The target is a GFA family protein from Sphingomonadales.

Target sequence: MTIARHAHCRCGQLTATCFGAPVRVSACHCRACQRRTGGPFSAQARFPIDKVTIAGAFRVWERVAESGRHAWYRWCGECGGTIAYTNEGLDGLIAIPIGAFADDANDVELHP

Starting antibody Fv, numbered sequentially along each chain: VH: QVQLLESGAELARPGASVKLSCKASGYSFTDFLIQWVRQRPGQGLEWIGAISPYFGNTRYSQKFKGKATLTADTSSSTASMQLSSLASEDSAVYYCARGFKNMEYWGQGTSVTVSS VL: DIQMTQSPSSLSASLGGKVTITCKANQDVVKFLAWYQHKPGKGPRLLIYYASRLQSGISSRFSGSGSGRDYSFSISNLEPEDAATYYCLQTFTSTSTFGGGTKLEIK

Co-folded model of the target and the binder:
Amino acid sequence: MTIARHAHCRCGQLTATCFGAPVRVSACHCRACQRRTGGPFSAQARFPIDKVTIAGAFRVWERVAESGRHAWYRWCGECGGTIAYTNEGLDGLIAIPIGAFADDANDVELHP
Amino acid sequence: QVQLLESGAELARPGASVKLSCKASGYSFTDFLIQWVRQRPGQGLEWIGAISPYFGNTRYSQKFKGKATLTADTSSSTASMQLSSLASEDSAVYYCARGFKNMEYWGQGTSVTVSS
Amino acid sequence: DIQMTQSPSSLSASLGGKVTITCKANQDVVKFLAWYQHKPGKGPRLLIYYASRLQSGISSRFSGSGSGRDYSFSISNLEPEDAATYYCLQTFTSTSTFGGGTKLEIK
Repeated sequence: MTIARHAHCRCGQLTATCFGAPVRVSACHCRACQRRTGGPFSAQARFPIDKVTIAGAFRVWERVAESGRHAWYRWCGECGGTIAYTNEGLDGLIAIPIGAFADDANDVELHP
Repeated sequence: QVQLLESGAELARPGASVKLSCKASGYSFTDFLIQWVRQRPGQGLEWIGAISPYFGNTRYSQKFKGKATLTADTSSSTASMQLSSLASEDSAVYYCARGFKNMEYWGQGTSVTVSS
Repeated sequence: DIQMTQSPSSLSASLGGKVTITCKANQDVVKFLAWYQHKPGKGPRLLIYYASRLQSGISSRFSGSGSGRDYSFSISNLEPEDAATYYCLQTFTSTSTFGGGTKLEIK
């Protein structure tokens, strides 16, 4: 059985639907992730890109690290919430901040 | 099997509105976007917009803002597009398509002819 | 909306040959680029997604490559059924954009 998971930004206009289990769930405590999220770590679930659909209006923020590696963040211009991002070096995967699933009935499986 | 059944051909006068429908079957209607694409005679494909039936949110290309309005009725598994203020330039074949990453399944198209 | 420039606009090739079509975006689309086949009287058909991934049920004679702003699509061992118009589609931004199309004729 394939589970559909539903994520949205704070205001609700930017949304994602994800099918199946994430390939990986991770936390990152680096300072860049702390500054980006405003918390002590980032927490995200990564899915194959062919299992994720995004709808609504978003802006893209491109981050380029000193190593030259790129990340692309899709975020809501109305409320500031990030719905998804992709990273160089993790080709074919898309990350969803775990907090974007807060209203979904299946979000408990993402919080080990 | 996934099917998208589009409504029949439309003939309209300039200034009128038409509503095209796309009835989905063979899958969970709310789990996938419905996207709309048109092709004018002798022209390429143009992306119009998309709707999430689960959330109800929409996006439109800049060209079609104010021209097209997308809706979805989950009880009938039907997506609709209303085209307003029709002009001869709106004569085209209109397709609906379903996809979670791209447009994998397509209807056969609905012809809209706008003539005086 | 992103602009997509697709080249060439038309192309003639012999059976068994190979053709290559390109699309250039006016900004980085980060491999969110698909290729479609469209024949008159039918709905379009997805061939390639995420720049290089073959859609299920599509012949491996079709291939795609590219990154950033520049993408390529090729058909090898051309068959009569390959006569069609081909389109790229960027799906990176919140609105999608088709390229102008390439009409392929088989001699």

All structures and binding effects here come from computation, not measurement.

The first candidate puts lysine in place of heavy-chain Arg59, which rests on target Gly56 and Ala57, and tyrosine in place of light-chain Arg53, which grazes target Ile49, Asp91 and Gly92. It is predicted to bind worse, so the starting design remains the template, the best so far. The tyrosine meets target Gly92, but the lysine finds no steady partner and light-chain Tyr50 loses its hydrogen bond to target Asp91. Either loss could be responsible.

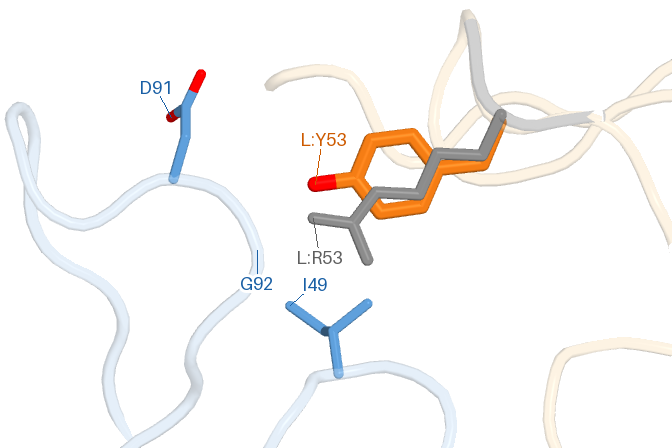
Tyrosine (orange) in place of light-chain Arg53 (gray), with target Ile49, Asp91 and Gly92 (blue). The close-ups each come from a single predicted structure, whose polar contacts are dashed; the text counts only contacts that most of the models share.

Next, glutamine replaces heavy-chain Phe55, which lies against target His6, His8 and Thr15. Isoleucines replace light-chain Phe92, on target Val60 and Trp72, and light-chain Ser94, on target Ala57 and Phe58. Predicted binding is far worse. No reliable pose emerges, so the cost of removing two aromatic rings can only be suspected.

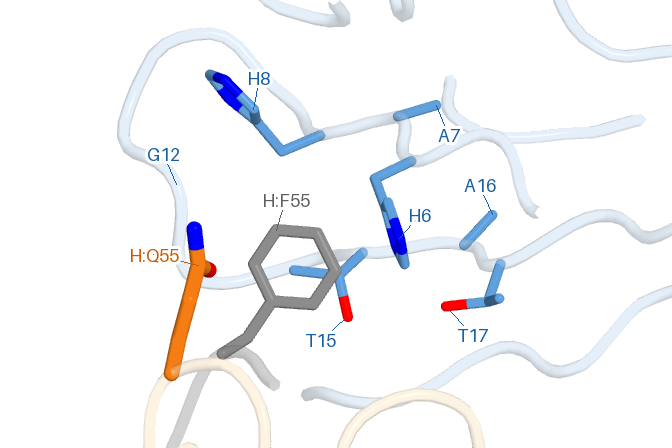
Glutamine in place of heavy-chain Phe55, overlaid on the template's pose near target His6, His8 and Thr15.

Another candidate has tyrosine in place of light-chain Asp28, which brushes target Trp72, and histidine in place of light-chain Tyr50, which contacts target Ile49 and hydrogen-bonds to Asp91 and the Gly92 backbone. This pair is predicted to bind worse. The new tyrosine makes no lasting contact. The histidine keeps target Ile49 and Asp91 but loses Gly92, perhaps because it is shorter.

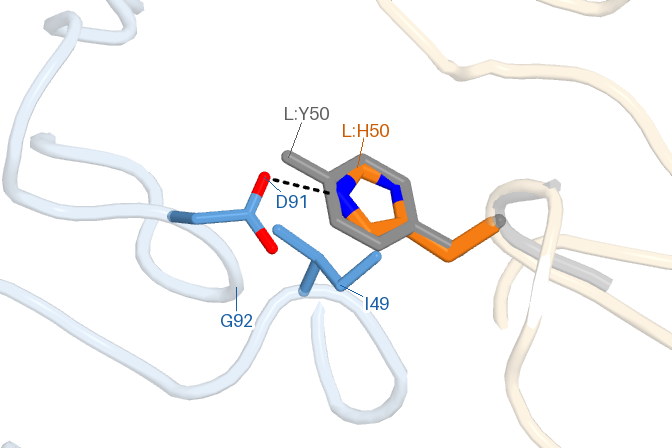
Histidine in place of light-chain Tyr50, with target Ile49, Asp91 and Gly92.

Alanines then replace heavy-chain Ile34, which has no steady target contact, and heavy-chain Lys101, which leans on target Asp50. The candidate is predicted to bind better and becomes the template. Heavy-chain Ala34 stays out of contact, while Ala101 only skims target Ile49, Val52 and Thr53. The lysine formed no salt bridge, so its bulk and charge may have been a burden, though an indirect effect from position 34 is also possible.

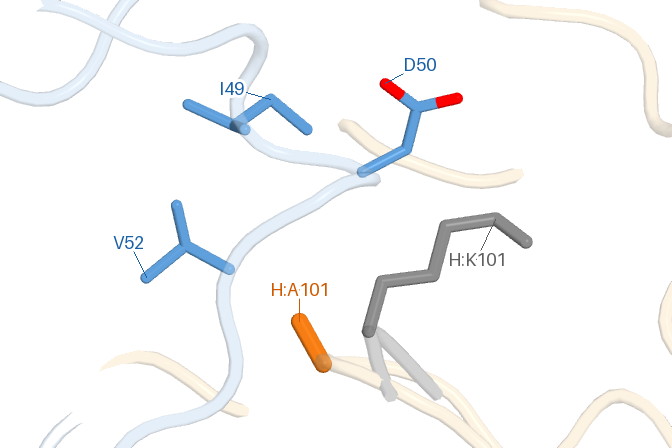
Alanine in place of heavy-chain Lys101, with target Ile49, Asp50 and Val52.

On this template, isoleucine goes in place of heavy-chain Tyr54, against target His6, and proline in place of heavy-chain Arg59, against target Gly56 and Ala57. The prediction is for worse binding. Isoleucine still reaches target His6, but proline, like lysine earlier, loses the arginine's contacts, suggesting that arginine's long reach is useful. Light-chain Phe92 also slips off target Trp72.

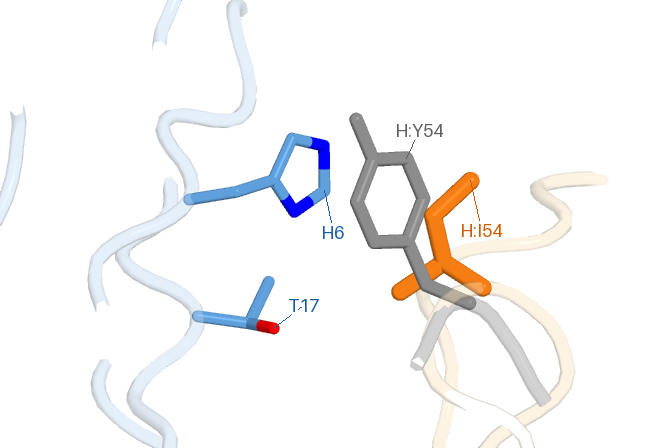
Isoleucine in place of heavy-chain Tyr54, with target His6 and Thr17.

Three light-chain mutations follow: alanine in place of Val30, histidine in place of Tyr49 and isoleucine in place of Thr93. The old residues contact target Trp72, Asp50 and, faintly, Phe58, respectively. Together the mutations are predicted to bind worse. Alanine retains target Trp72 and isoleucine grazes Phe58 and Val60, while histidine hardly reaches Asp50. Light-chain Tyr50 loses its bond to target Gly92, and light-chain Asp28 nears the like-charged target Glu62, which may outweigh new contacts with target Arg74.

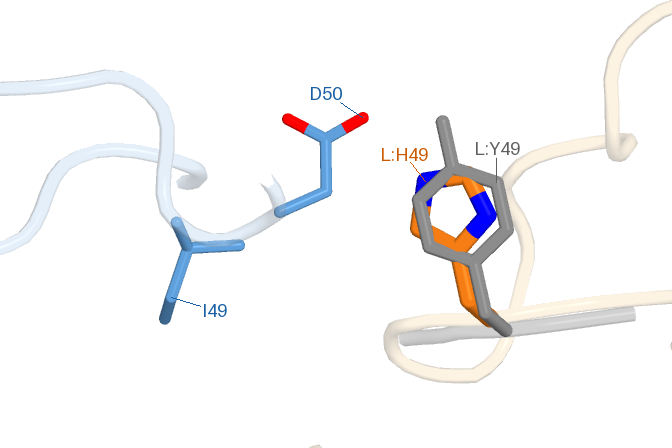
Histidine in place of light-chain Tyr49, with target Ile49 and Asp50.

The next candidate carries asparagine in place of heavy-chain Leu33, which sits on target Thr53, and tyrosine in place of heavy-chain Phe100. That ring lies against target Phe19, Asp50 and Lys51, while its backbone hydrogen-bonds to Thr53. Binding is predicted to be worse. The contacts do not explain why: both residues keep their partners, and the asparagine adds a hydrogen bond to the target's Ile54 backbone.

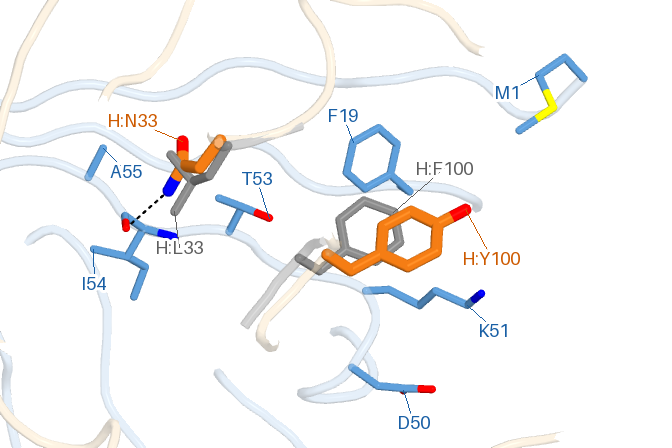
Tyrosine and asparagine in place of heavy-chain Phe100 and Leu33, with target Phe19, Asp50, Lys51, Thr53 and Ile54.

Tyrosine in place of heavy-chain Phe100 returns, now with isoleucine in place of heavy-chain Phe55, on the target's His6 patch, and glutamine in place of light-chain Phe32, on target Ile49 and Thr86. This combination is predicted to bind far worse. The complex has no dependable pose. Both candidates that put a non-aromatic residue at heavy-chain 55 end this way, hinting that the ring matters, although neither isolates it.

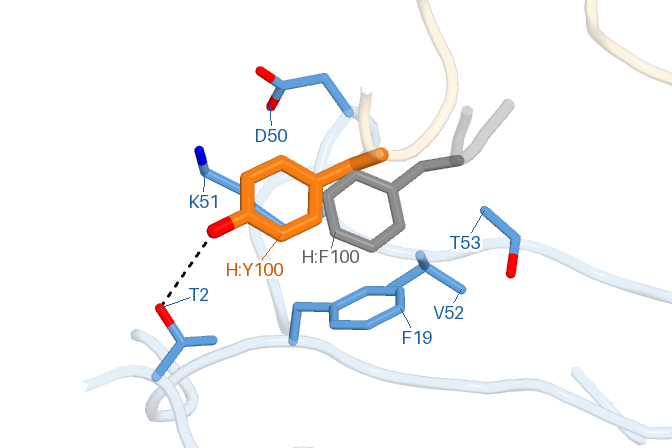
Tyrosine in place of heavy-chain Phe100, with target Phe19, Asp50, Lys51 and Thr53.

Aspartate then takes the place of heavy-chain Phe32, which rests on target Phe19, and glutamate that of heavy-chain Ala101, which skims target Ile49, Val52 and Thr53. Alanine replaces light-chain Ser96, which has no steady contact. Predicted binding becomes far worse. Glutamate hydrogen-bonds to the target's Ile54 backbone, but aspartate only brushes Phe19 and Thr53, and the alanine remains out of contact. Trading aromatic packing for negative charge on a partly hydrophobic surface near target Asp50 is probably costly.

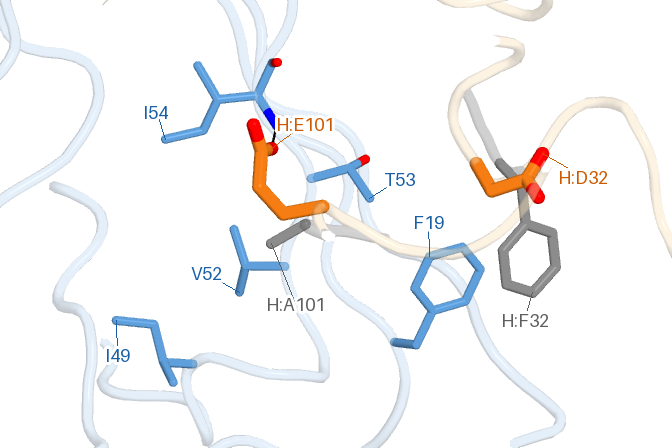
Glutamate and aspartate in place of heavy-chain Ala101 and Phe32, with target Phe19, Ile49, Val52, Thr53 and Ile54.

Another candidate puts serine in place of heavy-chain Tyr54, on target His6; tryptophan in place of heavy-chain Phe100, on the target's Phe19 patch; and glycine in place of light-chain Phe92, on target Val60 and Trp72. It is predicted to bind worse. Tryptophan keeps target Phe19, Lys51 and Thr53 but loses Asp50. Serine and glycine make only glancing contact, so the two missing rings likely contribute.

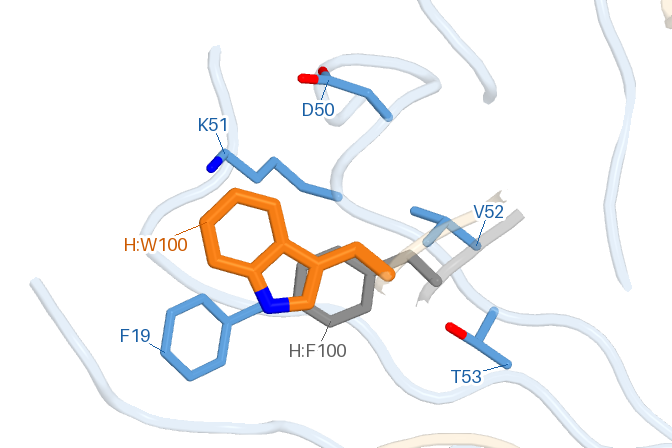
Tryptophan in place of heavy-chain Phe100, with target Phe19, Asp50, Lys51 and Thr53.

Valine in place of heavy-chain Phe100, again at target Phe19, comes paired with arginine in place of light-chain Ser94, beside target Ala57 and Phe58. The pair is predicted to bind far worse. Yet valine merely exchanges target Asp50 for Val52, and arginine keeps the serine's partners. Lost ring surface or a bulky charge in a nonpolar spot might matter, but the contacts leave the size of the drop unexplained.

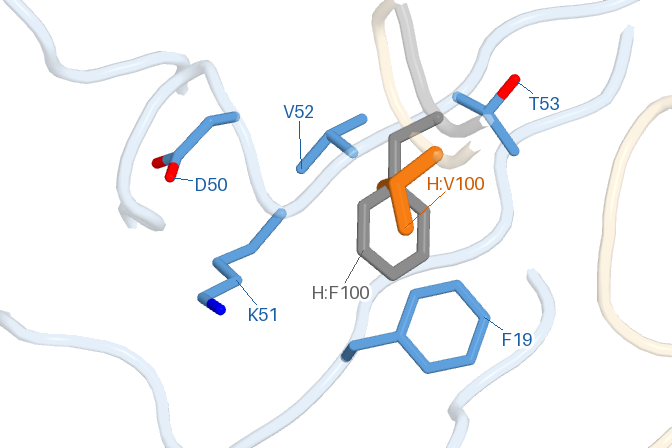
Valine in place of heavy-chain Phe100, with target Phe19, Asp50, Lys51, Val52 and Thr53.

Next come isoleucine in place of heavy-chain Leu33, on target Thr53; leucine in place of light-chain Phe32, on target Ile49 and Thr86; and alanine in place of heavy-chain Asn57, which hydrogen-bonds to target Thr15 and the backbones of Gln13 and Ala55. Worse binding is predicted. Isoleucine holds target Thr53, but leucine keeps only Ile49 and alanine only packing against Ala55. Losing the amide's hydrogen bonds is a plausible cause.

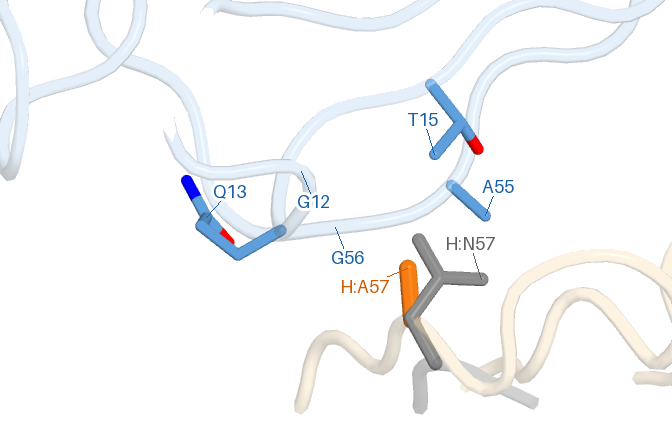
Alanine in place of heavy-chain Asn57, with target Gln13, Thr15 and Ala55.

The following candidate has asparagine in place of heavy-chain Ser52, which grazes target Ala55; threonine in place of heavy-chain Asn102, which lacks steady contact; and valine in place of light-chain Asp28, which brushes target Trp72. It is predicted to bind better, and all three mutations enter the template. Asparagine hydrogen-bonds to target Thr15, valine settles against Trp72, and threonine stays out of contact. Light-chain Ser94 also gains a bond to the target's Phe58 backbone. The longer polar side chain and the nonpolar partner for the tryptophan may both help.

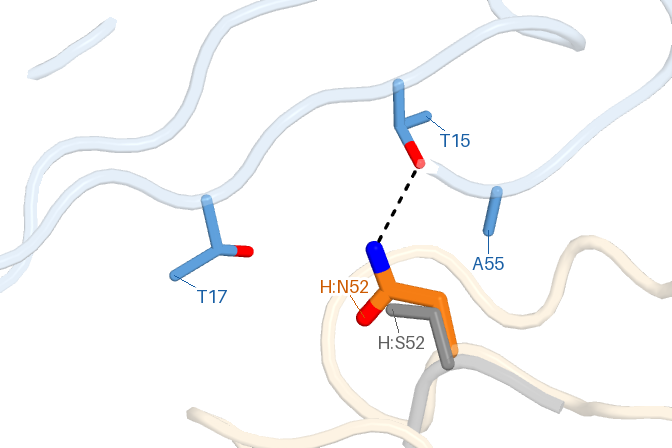
Asparagine in place of heavy-chain Ser52, with target Thr15, Thr17 and Ala55.

Glycine now replaces heavy-chain Asn57, bonded to target Gln13, Thr15 and Ala55. Tryptophan replaces heavy-chain Phe100, on target Phe19 and Asp50, and alanine replaces light-chain Ser94, bonded to target Phe58. The candidate is predicted to bind far worse. Tryptophan adds contacts with target Lys51 and Thr53, but glycine loses touch with the target and alanine keeps only packing against Phe58. The forfeited hydrogen bonds probably outweigh the gain.

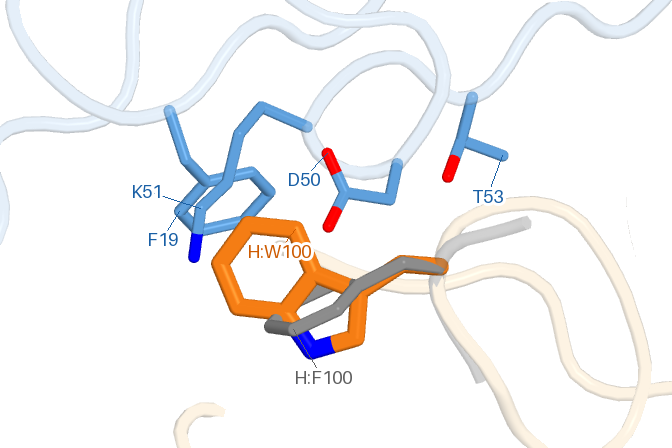
Tryptophan in place of heavy-chain Phe100, with target Phe19, Asp50, Lys51 and Thr53.

Another set puts asparagine in place of heavy-chain Thr30, which skims target His6; tryptophan in place of heavy-chain Phe55, on target His6, Ala7, His8 and Thr15; and glycine in place of light-chain Tyr49, now on target Ile49. Binding is predicted to be far worse. Asparagine still skims target His6, tryptophan loses His6 and Ala7, and glycine touches nothing steadily. The larger ring may fit this strand poorly, though the missing tyrosine could matter as much.

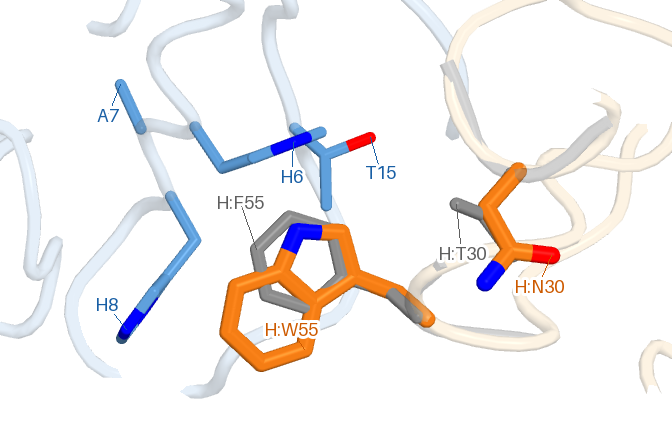
Tryptophan and asparagine in place of heavy-chain Phe55 and Thr30, with target His6, Ala7, His8 and Thr15.

Glutamate goes in place of light-chain Lys31, which forms a salt bridge with target Asp91, and leucine in place of light-chain Phe32, which lies on target Ile49 and Ile94. This candidate is predicted to bind far worse. The salt bridge disappears, leucine loses target Ile94, and light-chain Tyr50 loses its bond to target Asp91. Reversing the charge opposite an aspartate likely turns attraction into repulsion.

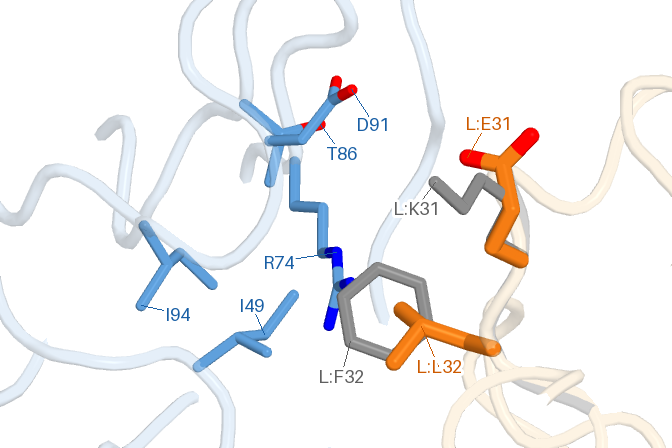
Leucine and glutamate in place of light-chain Phe32 and Lys31, with target Ile49, Asp91 and Ile94.

The best design overall carries heavy-chain Ala34, Asn52, Ala101 and Thr102 with light-chain Val28. It is predicted to bind far better than the start, with a confidently modelled interface.

Final sequence: VH: QVQLLESGAELARPGASVKLSCKASGYSFTDFLAQWVRQRPGQGLEWIGAINPYFGNTRYSQKFKGKATLTADTSSSTASMQLSSLASEDSAVYYCARGFATMEYWGQGTSVTVSS VL: DIQMTQSPSSLSASLGGKVTITCKANQVVVKFLAWYQHKPGKGPRLLIYYASRLQSGISSRFSGSGSGRDYSFSISNLEPEDAATYYCLQTFTSTSTFGGGTKLEIK

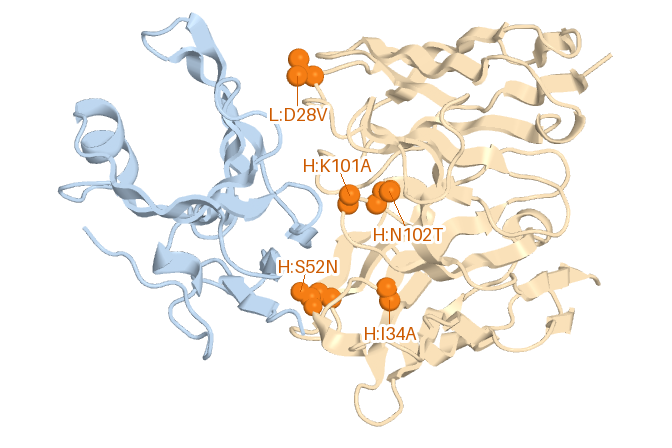
The final complex, with the target pale blue, the binder pale orange and the changed side chains as orange spheres.

Because every candidate combines mutations, the preferences at individual positions are inferences. On the heavy chain, the predictions favor phenylalanines at 32 and 100 against target Phe19, and Tyr54 and Phe55 along the target's His6 strand. They also favor asparagines at heavy-chain 52 and 57 to hydrogen-bond with target Thr15, the long Arg59 over target Gly56 and Ala57, and a small, neutral residue at heavy-chain 101.

On the light chain, they favor nonpolar Val28, Val30 and Phe92 around target Trp72, and aromatic Phe32, Tyr49 and Tyr50 around target Ile49. Target Asp91 appears to want light-chain Lys31's positive charge and Tyr50's hydrogen bond, while the small, polar light-chain Ser94 suits the target's Phe58 backbone. The predictions argue against shrinking or enlarging the interface rings, removing heavy-chain Asn57's amide, and placing acidic side chains near target Phe19, Asp50 or Asp91.